A binder for this site on an MmcQ/YjbR family DNA-binding protein has to cover greasy helical side chains while accommodating the charged ones around them, many of which are acidic. The binder here is a nanobody. Every structure and binding verdict below is computed rather than measured.

Target: MFRHCNNRKWFALIMDVPKNKLGLQGEEMLKVVDFKCDPILIGTLREEPGFFPAYHMSKDSWITVALDGSVSDDKTKMLLDMSYEATIPKTCKKRY

Starting nanobody: EVQLVESGGGLVQAGGSLRLSCVASGINISTSATAWYRQPPGNERDWVATILGDRTMYADSVKGRFTVSRDNAKNTLYLQMNSLEPEDTATYYCWDNRNKIWGQGTLVTVSS

## Mutant 1

Q: Nanobody M57, in CDR2, rests against target K75, M78, L79 and M82. N97, in CDR3, hydrogen-bonds to target E85 and the M82 backbone. What do M57->I and N97->Q do to the strength of the complex?

A: They greatly weaken it in the prediction. No reliable pose emerges, and the pair alone cannot show which is responsible.

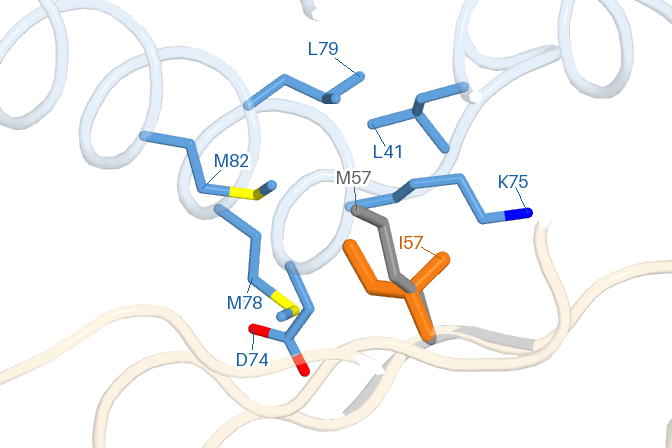
M57->I near target K75, M78 and M82, with the old side chain gray, the new one orange and target residues blue. In every panel, a dashed line is a polar contact in that particular model; the discussion ignores those that don't recur across predictions.

## Mutant 2

Q: In CDR2, L52 lies against target D81, and T56 grazes target M78. What verdict would you give L52->Y with T56->I?

A: Unfavourable; predicted binding falls steeply. The nanobody's placement is too uncertain to reveal why.

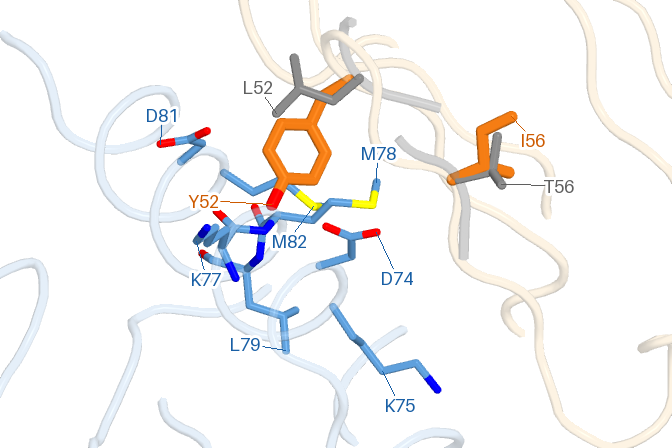
L52->Y and T56->I near target M78 and D81.

## Mutant 3

Q: S32, in CDR1, hydrogen-bonds to target E85, and T50, in CDR2, touches target M78 and M82. Which binds more tightly, the S32->G, T50->R mutant or the starting design?

A: The starting design, by a wide predicted margin. The mutant finds no convincing pose. Losing a hydroxyl or pushing a long, charged side chain against methionines could each hurt.

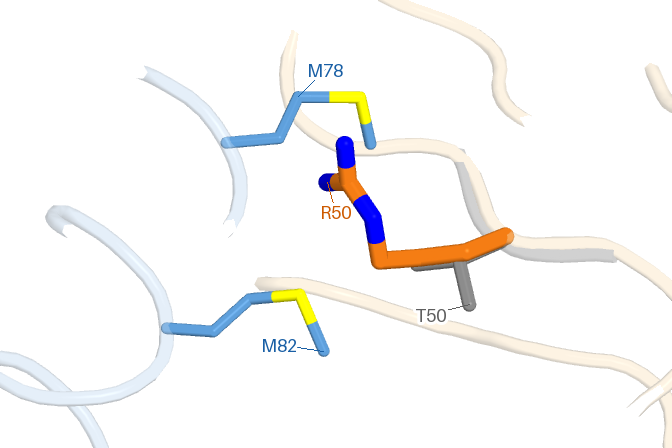
T50->R beside target M78 and M82.

## Mutant 4

Q: L52 contacts target D81, while M57 covers the patch around target M78. Do L52->E and M57->L leave binding better or worse?

A: Much worse, as modelled, with no dependable pose. Glutamate may repel target D81, although its effect is not isolated.

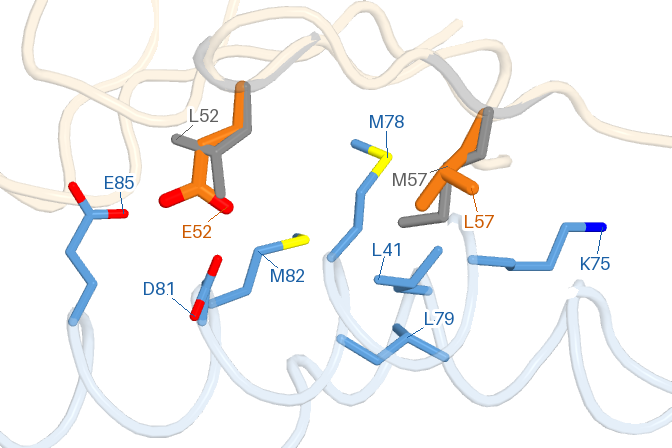
M57->L and L52->E near target M78, D81 and E85.

## Mutant 5

Q: M57 touches target K75, M78, L79 and M82. What does M57->I alone do to the complex?

A: Nothing notable to its predicted strength. Isoleucine meets target D74, K75 and M78. Elsewhere, new salt bridges may offset lost packing and a lost hydrogen bond. This implicates N97->Q, or the combination, in mutant 1.

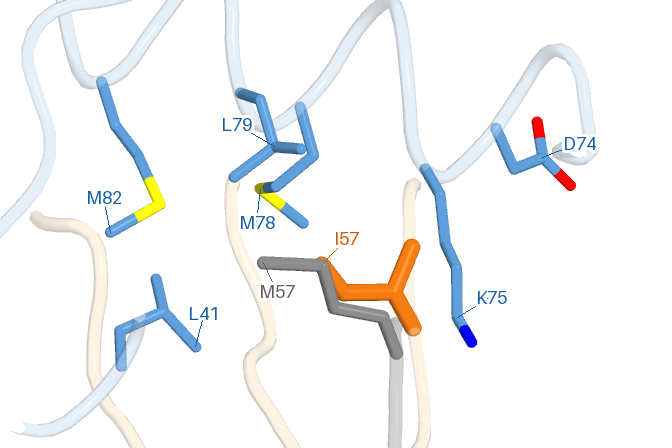
M57->I among target D74, K75 and M78.

## Mutant 6

Q: L52 leans on target D81, and Y58, also in CDR2, skims target E48 and K75. How would you judge L52->F with Y58->W?

A: Neutral; computed binding is flat. Phenylalanine spreads across target M78, D81, M82 and E85, while tryptophan only brushes target E48. Nanobody M57 loses target M82, so packing may simply be redistributed.

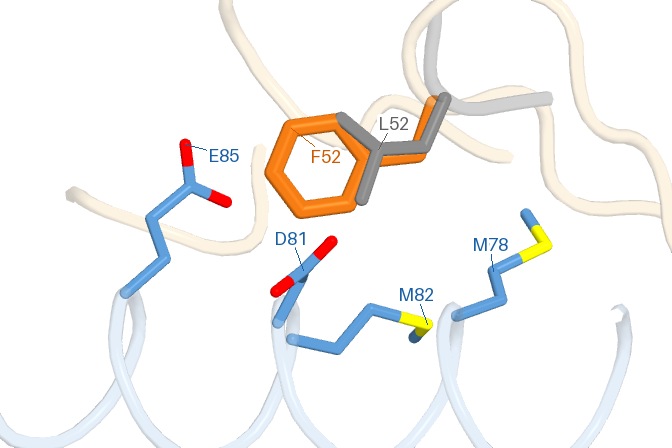
L52->F with target M78, D81, M82 and E85.

## Mutant 7

Q: L52 touches target D81, A59 in CDR2 grazes target T44 and E48, and N97 hydrogen-bonds to target M82 and E85. Does the L52->F, A59->T, N97->M mutant or the starting design bind more tightly?

A: The starting design is predicted to, by far. The mutant's pose is unreliable. Methionine cannot reproduce the asparagine's hydrogen bonds, a plausible but unseparated cause.

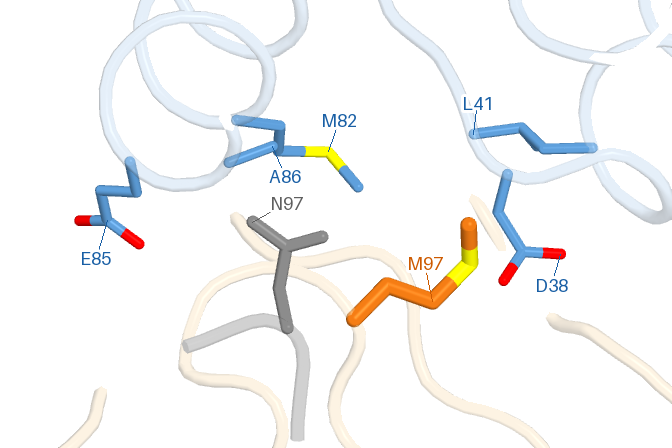
N97->M near target D38, M82 and E85.

## Mutant 8

Q: I51, in CDR2, hardly reaches target M78. Is binding better or worse with I51->M?

A: Neither; the predictions are about equal. Methionine remains just as peripheral, which may explain this, although nanobody Y37 gains a hydrogen bond to target D38.

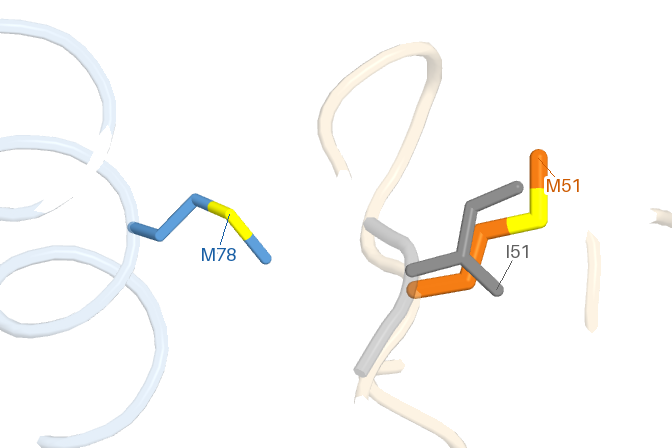
I51->M near target M78.

## Mutant 9

Q: R55, in CDR2, salt-bridges to target D74 and lies along K77 and M78. Nanobody K100, in CDR3, hydrogen-bonds to the backbone of target A86. What do R55->W and K100->I do to the complex?

A: Its computed strength changes little, but the pose differs. Tryptophan meets target L67, and isoleucine meets target I88 and C92. This says little about their fit in the original pose.

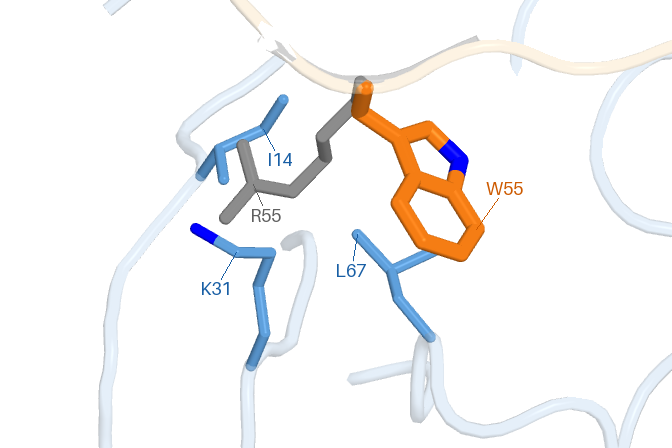
R55->W with target I14, K31 and L67.

## Mutant 10

Q: A33, in CDR1, sits against target M82 and hydrogen-bonds through its backbone to target E85. T56 brushes target M78. What is your verdict on A33->Q with T56->D?

A: Unfavourable; expected binding drops sharply, with no settled pose. Glutamine may crowd a space suited to alanine, or aspartate may suit this acidic surface poorly.

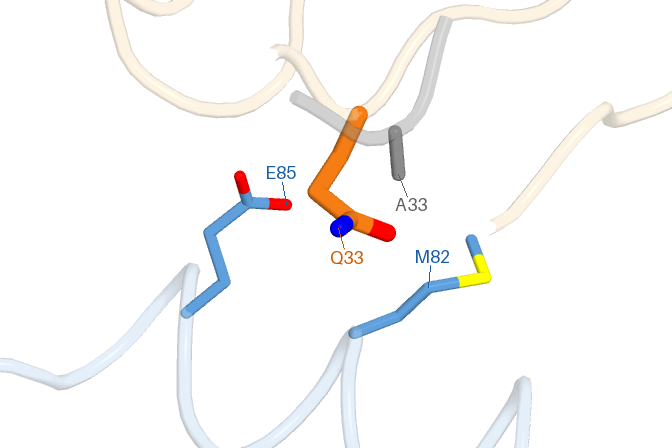
A33->Q beside target M82 and E85.

## Mutant 11

Q: T56 makes only glancing contact with target M78. Which binds more tightly, the T56->Q mutant or the starting design?

A: Neither; they are predicted to be equivalent. Glutamine also scarcely touches the target, so it probably has little to contribute.

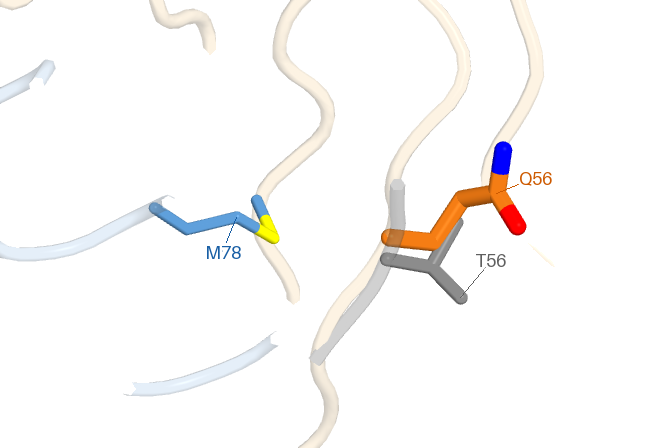
T56->Q near target M78.

## Mutant 12

Q: Nanobody L52 meets target D81, A59 skims target T44 and E48, and K100 hydrogen-bonds to target A86. With L52->N, A59->S and K100->I, does the nanobody hold the target better or worse than the starting design does?

A: Far worse, by prediction. Without a trustworthy pose, contacts offer no explanation. The starting nanobody remains the best design so far.

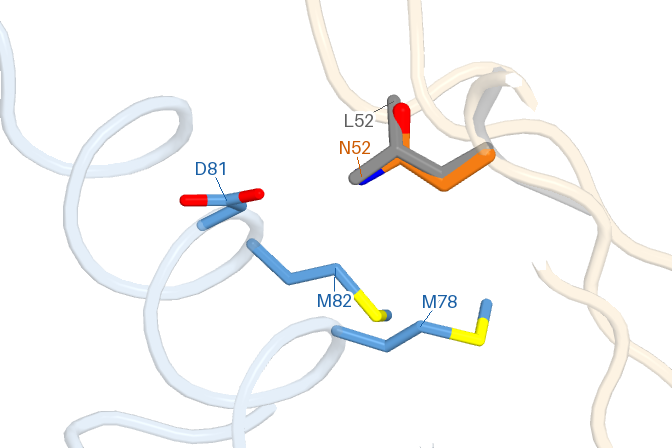
L52->N near target M78, D81 and M82.

## Mutant 13

Q: T31, in CDR1, grazes target E85, I51 grazes target M78, and L52 rests on target D81. What do T31->G, I51->M and L52->K do to the complex?

A: They are predicted to strengthen it, and all three are kept. Lysine lies against target M78 and salt-bridges to D81, while nanobody G31 has no steady contact and M51 stays marginal. Nanobody D60 and K100 gain salt bridges to target K75 and D38, respectively, though some contacts elsewhere disappear. Lysine's greasy stem and positive tip plausibly suit this boundary between methionine and acid, but its share is not isolated.

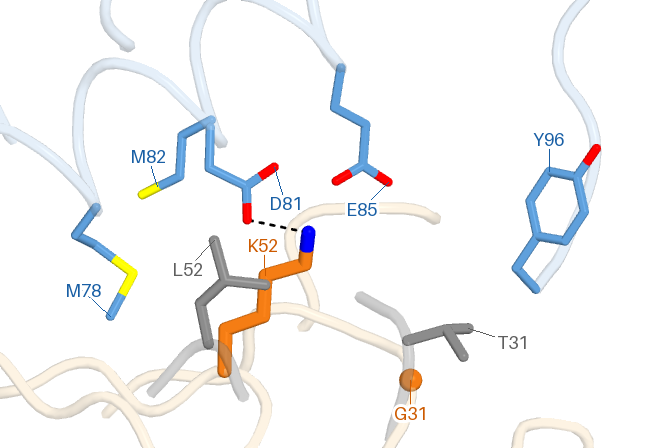
L52->K and T31->G with target M78, D81 and E85.

## Mutant 14

Q: K52 pairs with target D81. In CDR3, W95 brushes target D38, and R98 pairs with target E85. What verdict would you give K52->H, W95->Y and R98->W?

A: Unfavourable; modelled binding goes down. Histidine hydrogen-bonds to target E85, tyrosine hydrogen-bonds to target D38, and tryptophan touches target E85 and K93. These apparently fail to replace the lost salt bridges.

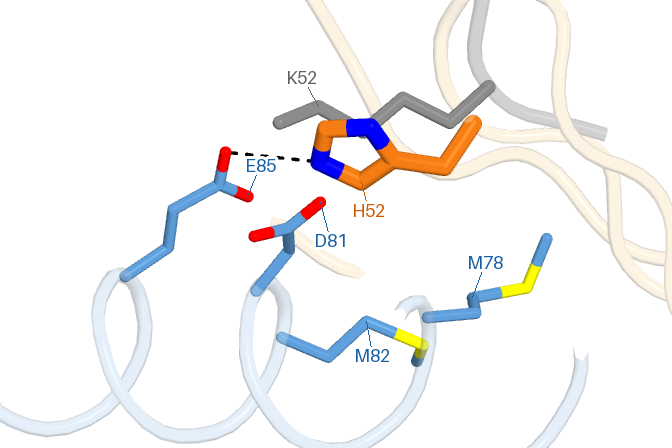
K52->H among target M78, D81 and E85.

## Mutant 15

Q: N28, in CDR1, has no stable target contact, K52 bridges to target D81, and N97 now only skims target D38, M82 and E85. Which binds more tightly, the N28->T, K52->F, N97->Q mutant or the best design so far?

A: The best design so far, with a large computed lead. The mutant cannot be placed reliably. Losing lysine's charge is one suspect, and N97->Q, shared with mutant 1, is another.

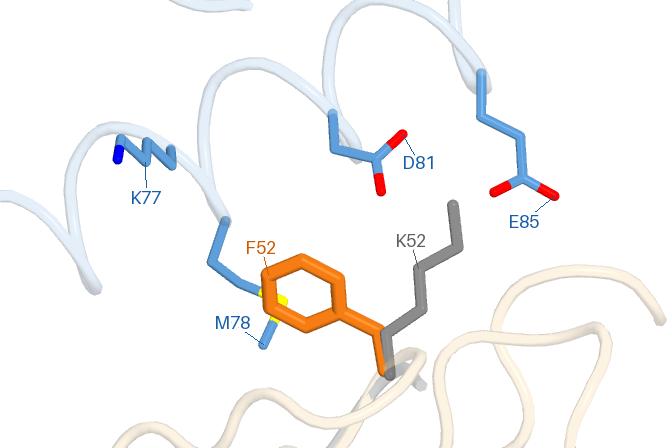
K52->F near target M78, D81 and E85.

## Mutant 16

Q: K52 and R55 both touch target M78 and salt-bridge to target D81 in this design. Is binding better or worse after K52->M and R55->H?

A: Much worse in the model, with no clear pose. Methionine is neutral and histidine mostly so, probably leaving target D81 without its charged partners.

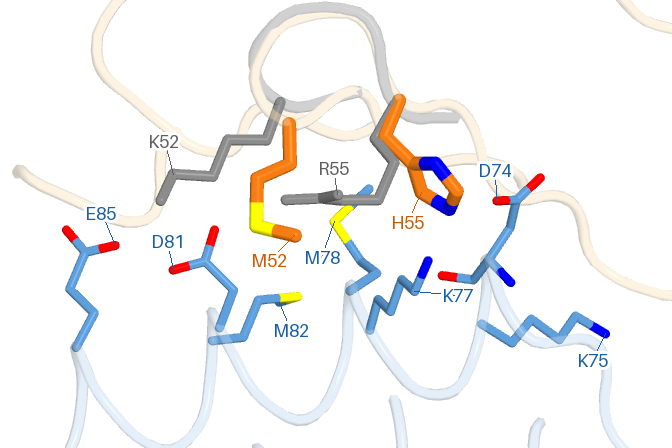
K52->M and R55->H near target K77, M78 and D81.

## Mutant 17

Q: M57 currently touches target K75, M78 and L79. What does M57->I do to the complex in this background?

A: It strengthens the predicted complex and is kept. Isoleucine contacts target D74, K75 and M78, and nanobody R55 regains its salt bridge to target D74. The same mutation is neutral in mutant 5, so the shorter, branched side chain seems to help only alongside the mutations kept from mutant 13.

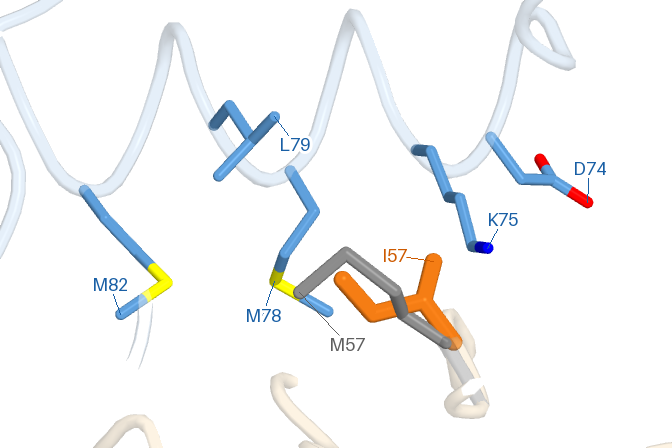
M57->I with target D74, K75, M78 and L79.

## Mutant 18

Q: N28 lacks a lasting target contact, and W95 just reaches target D38. How would you judge N28->T with W95->Y?

A: Favourable; predicted binding goes up, and both are kept. Threonine makes no steady contact, while tyrosine hydrogen-bonds to target D38. A hydroxyl donating to a carboxylate is the likelier explanation, though neither mutation is tested alone. In mutant 14, other losses may mask this gain.

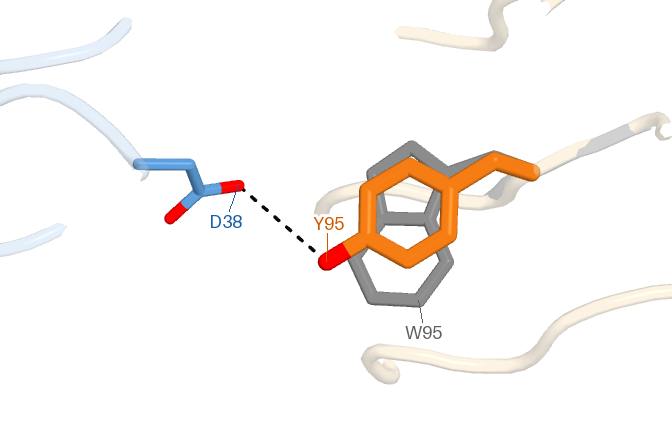
W95->Y beside target D38.

## Mutant 19

Q: R55 salt-bridges to target D74 and lies along M78 and the like-charged K77. Which binds more tightly, the R55->Y mutant or the best design so far?

A: The best design so far, by a large predicted margin. Tyrosine retains target K77 and M78 but loses D74. The salt bridge appears to matter more than any relief from repulsion.

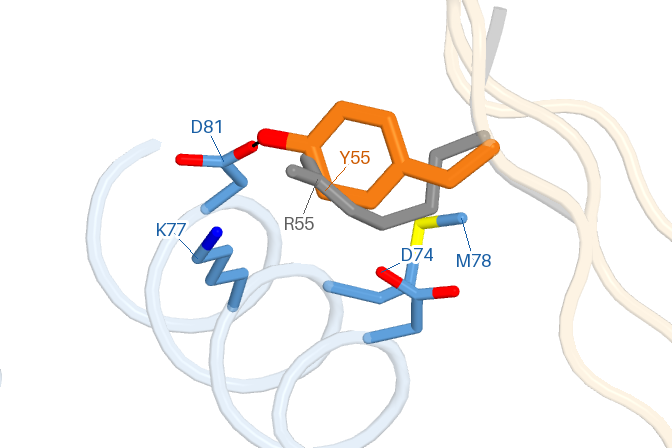
R55->Y with target D74, K77 and M78.

## What this target wants

The overall best is mutant 18, carrying N28->T, T31->G, I51->M, L52->K, M57->I and W95->Y. It has a confidently modelled interface and is predicted to bind far better than the start.

Final nanobody: EVQLVESGGGLVQAGGSLRLSCVASGITISGSATAWYRQPPGNERDWVATMKGDRTIYADSVKGRFTVSRDNAKNTLYLQMNSLEPEDTATYYCYDNRNKIWGQGTLVTVSS

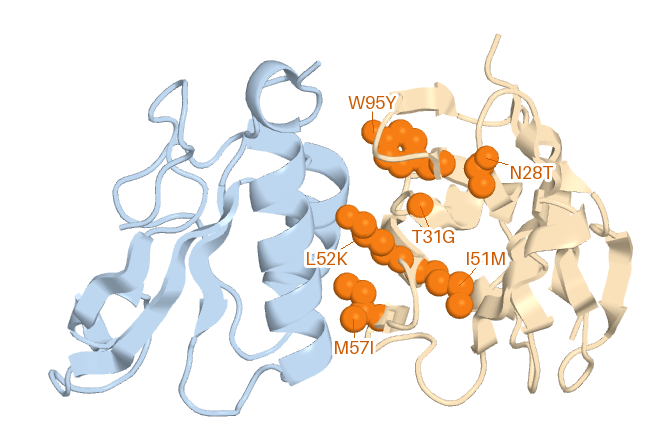
The final complex, with the target pale blue, the nanobody pale orange and side chains that differ from the start as orange spheres.

The predictions favour hydrophobic packing bordered by partners for the target's acids. Nanobody T50, K52, R55 and a compact, branched I57 surround target M78. Framework aromatics supply further packing, with Y37 and W102 on target I40, and W47 on target L41, T44 and L45.

Long, positive side chains suit the border: nanobody K52 pairs with target D81 and E85, R55 with target D74, R98 with target E85, and K100 with target D38. Nanobody Y95 adds a hydrogen bond to target D38, and D60 pairs with target K75.

In this pose, the predictions argue against removing the positive charge at nanobody position 52 or 55. An acid at 52, larger residues at 33 or 50, and replacements for N97 also look risky, though each appears only in combination. A mutation that looks neutral, as M57->I first does, can be worth revisiting once its neighbours change.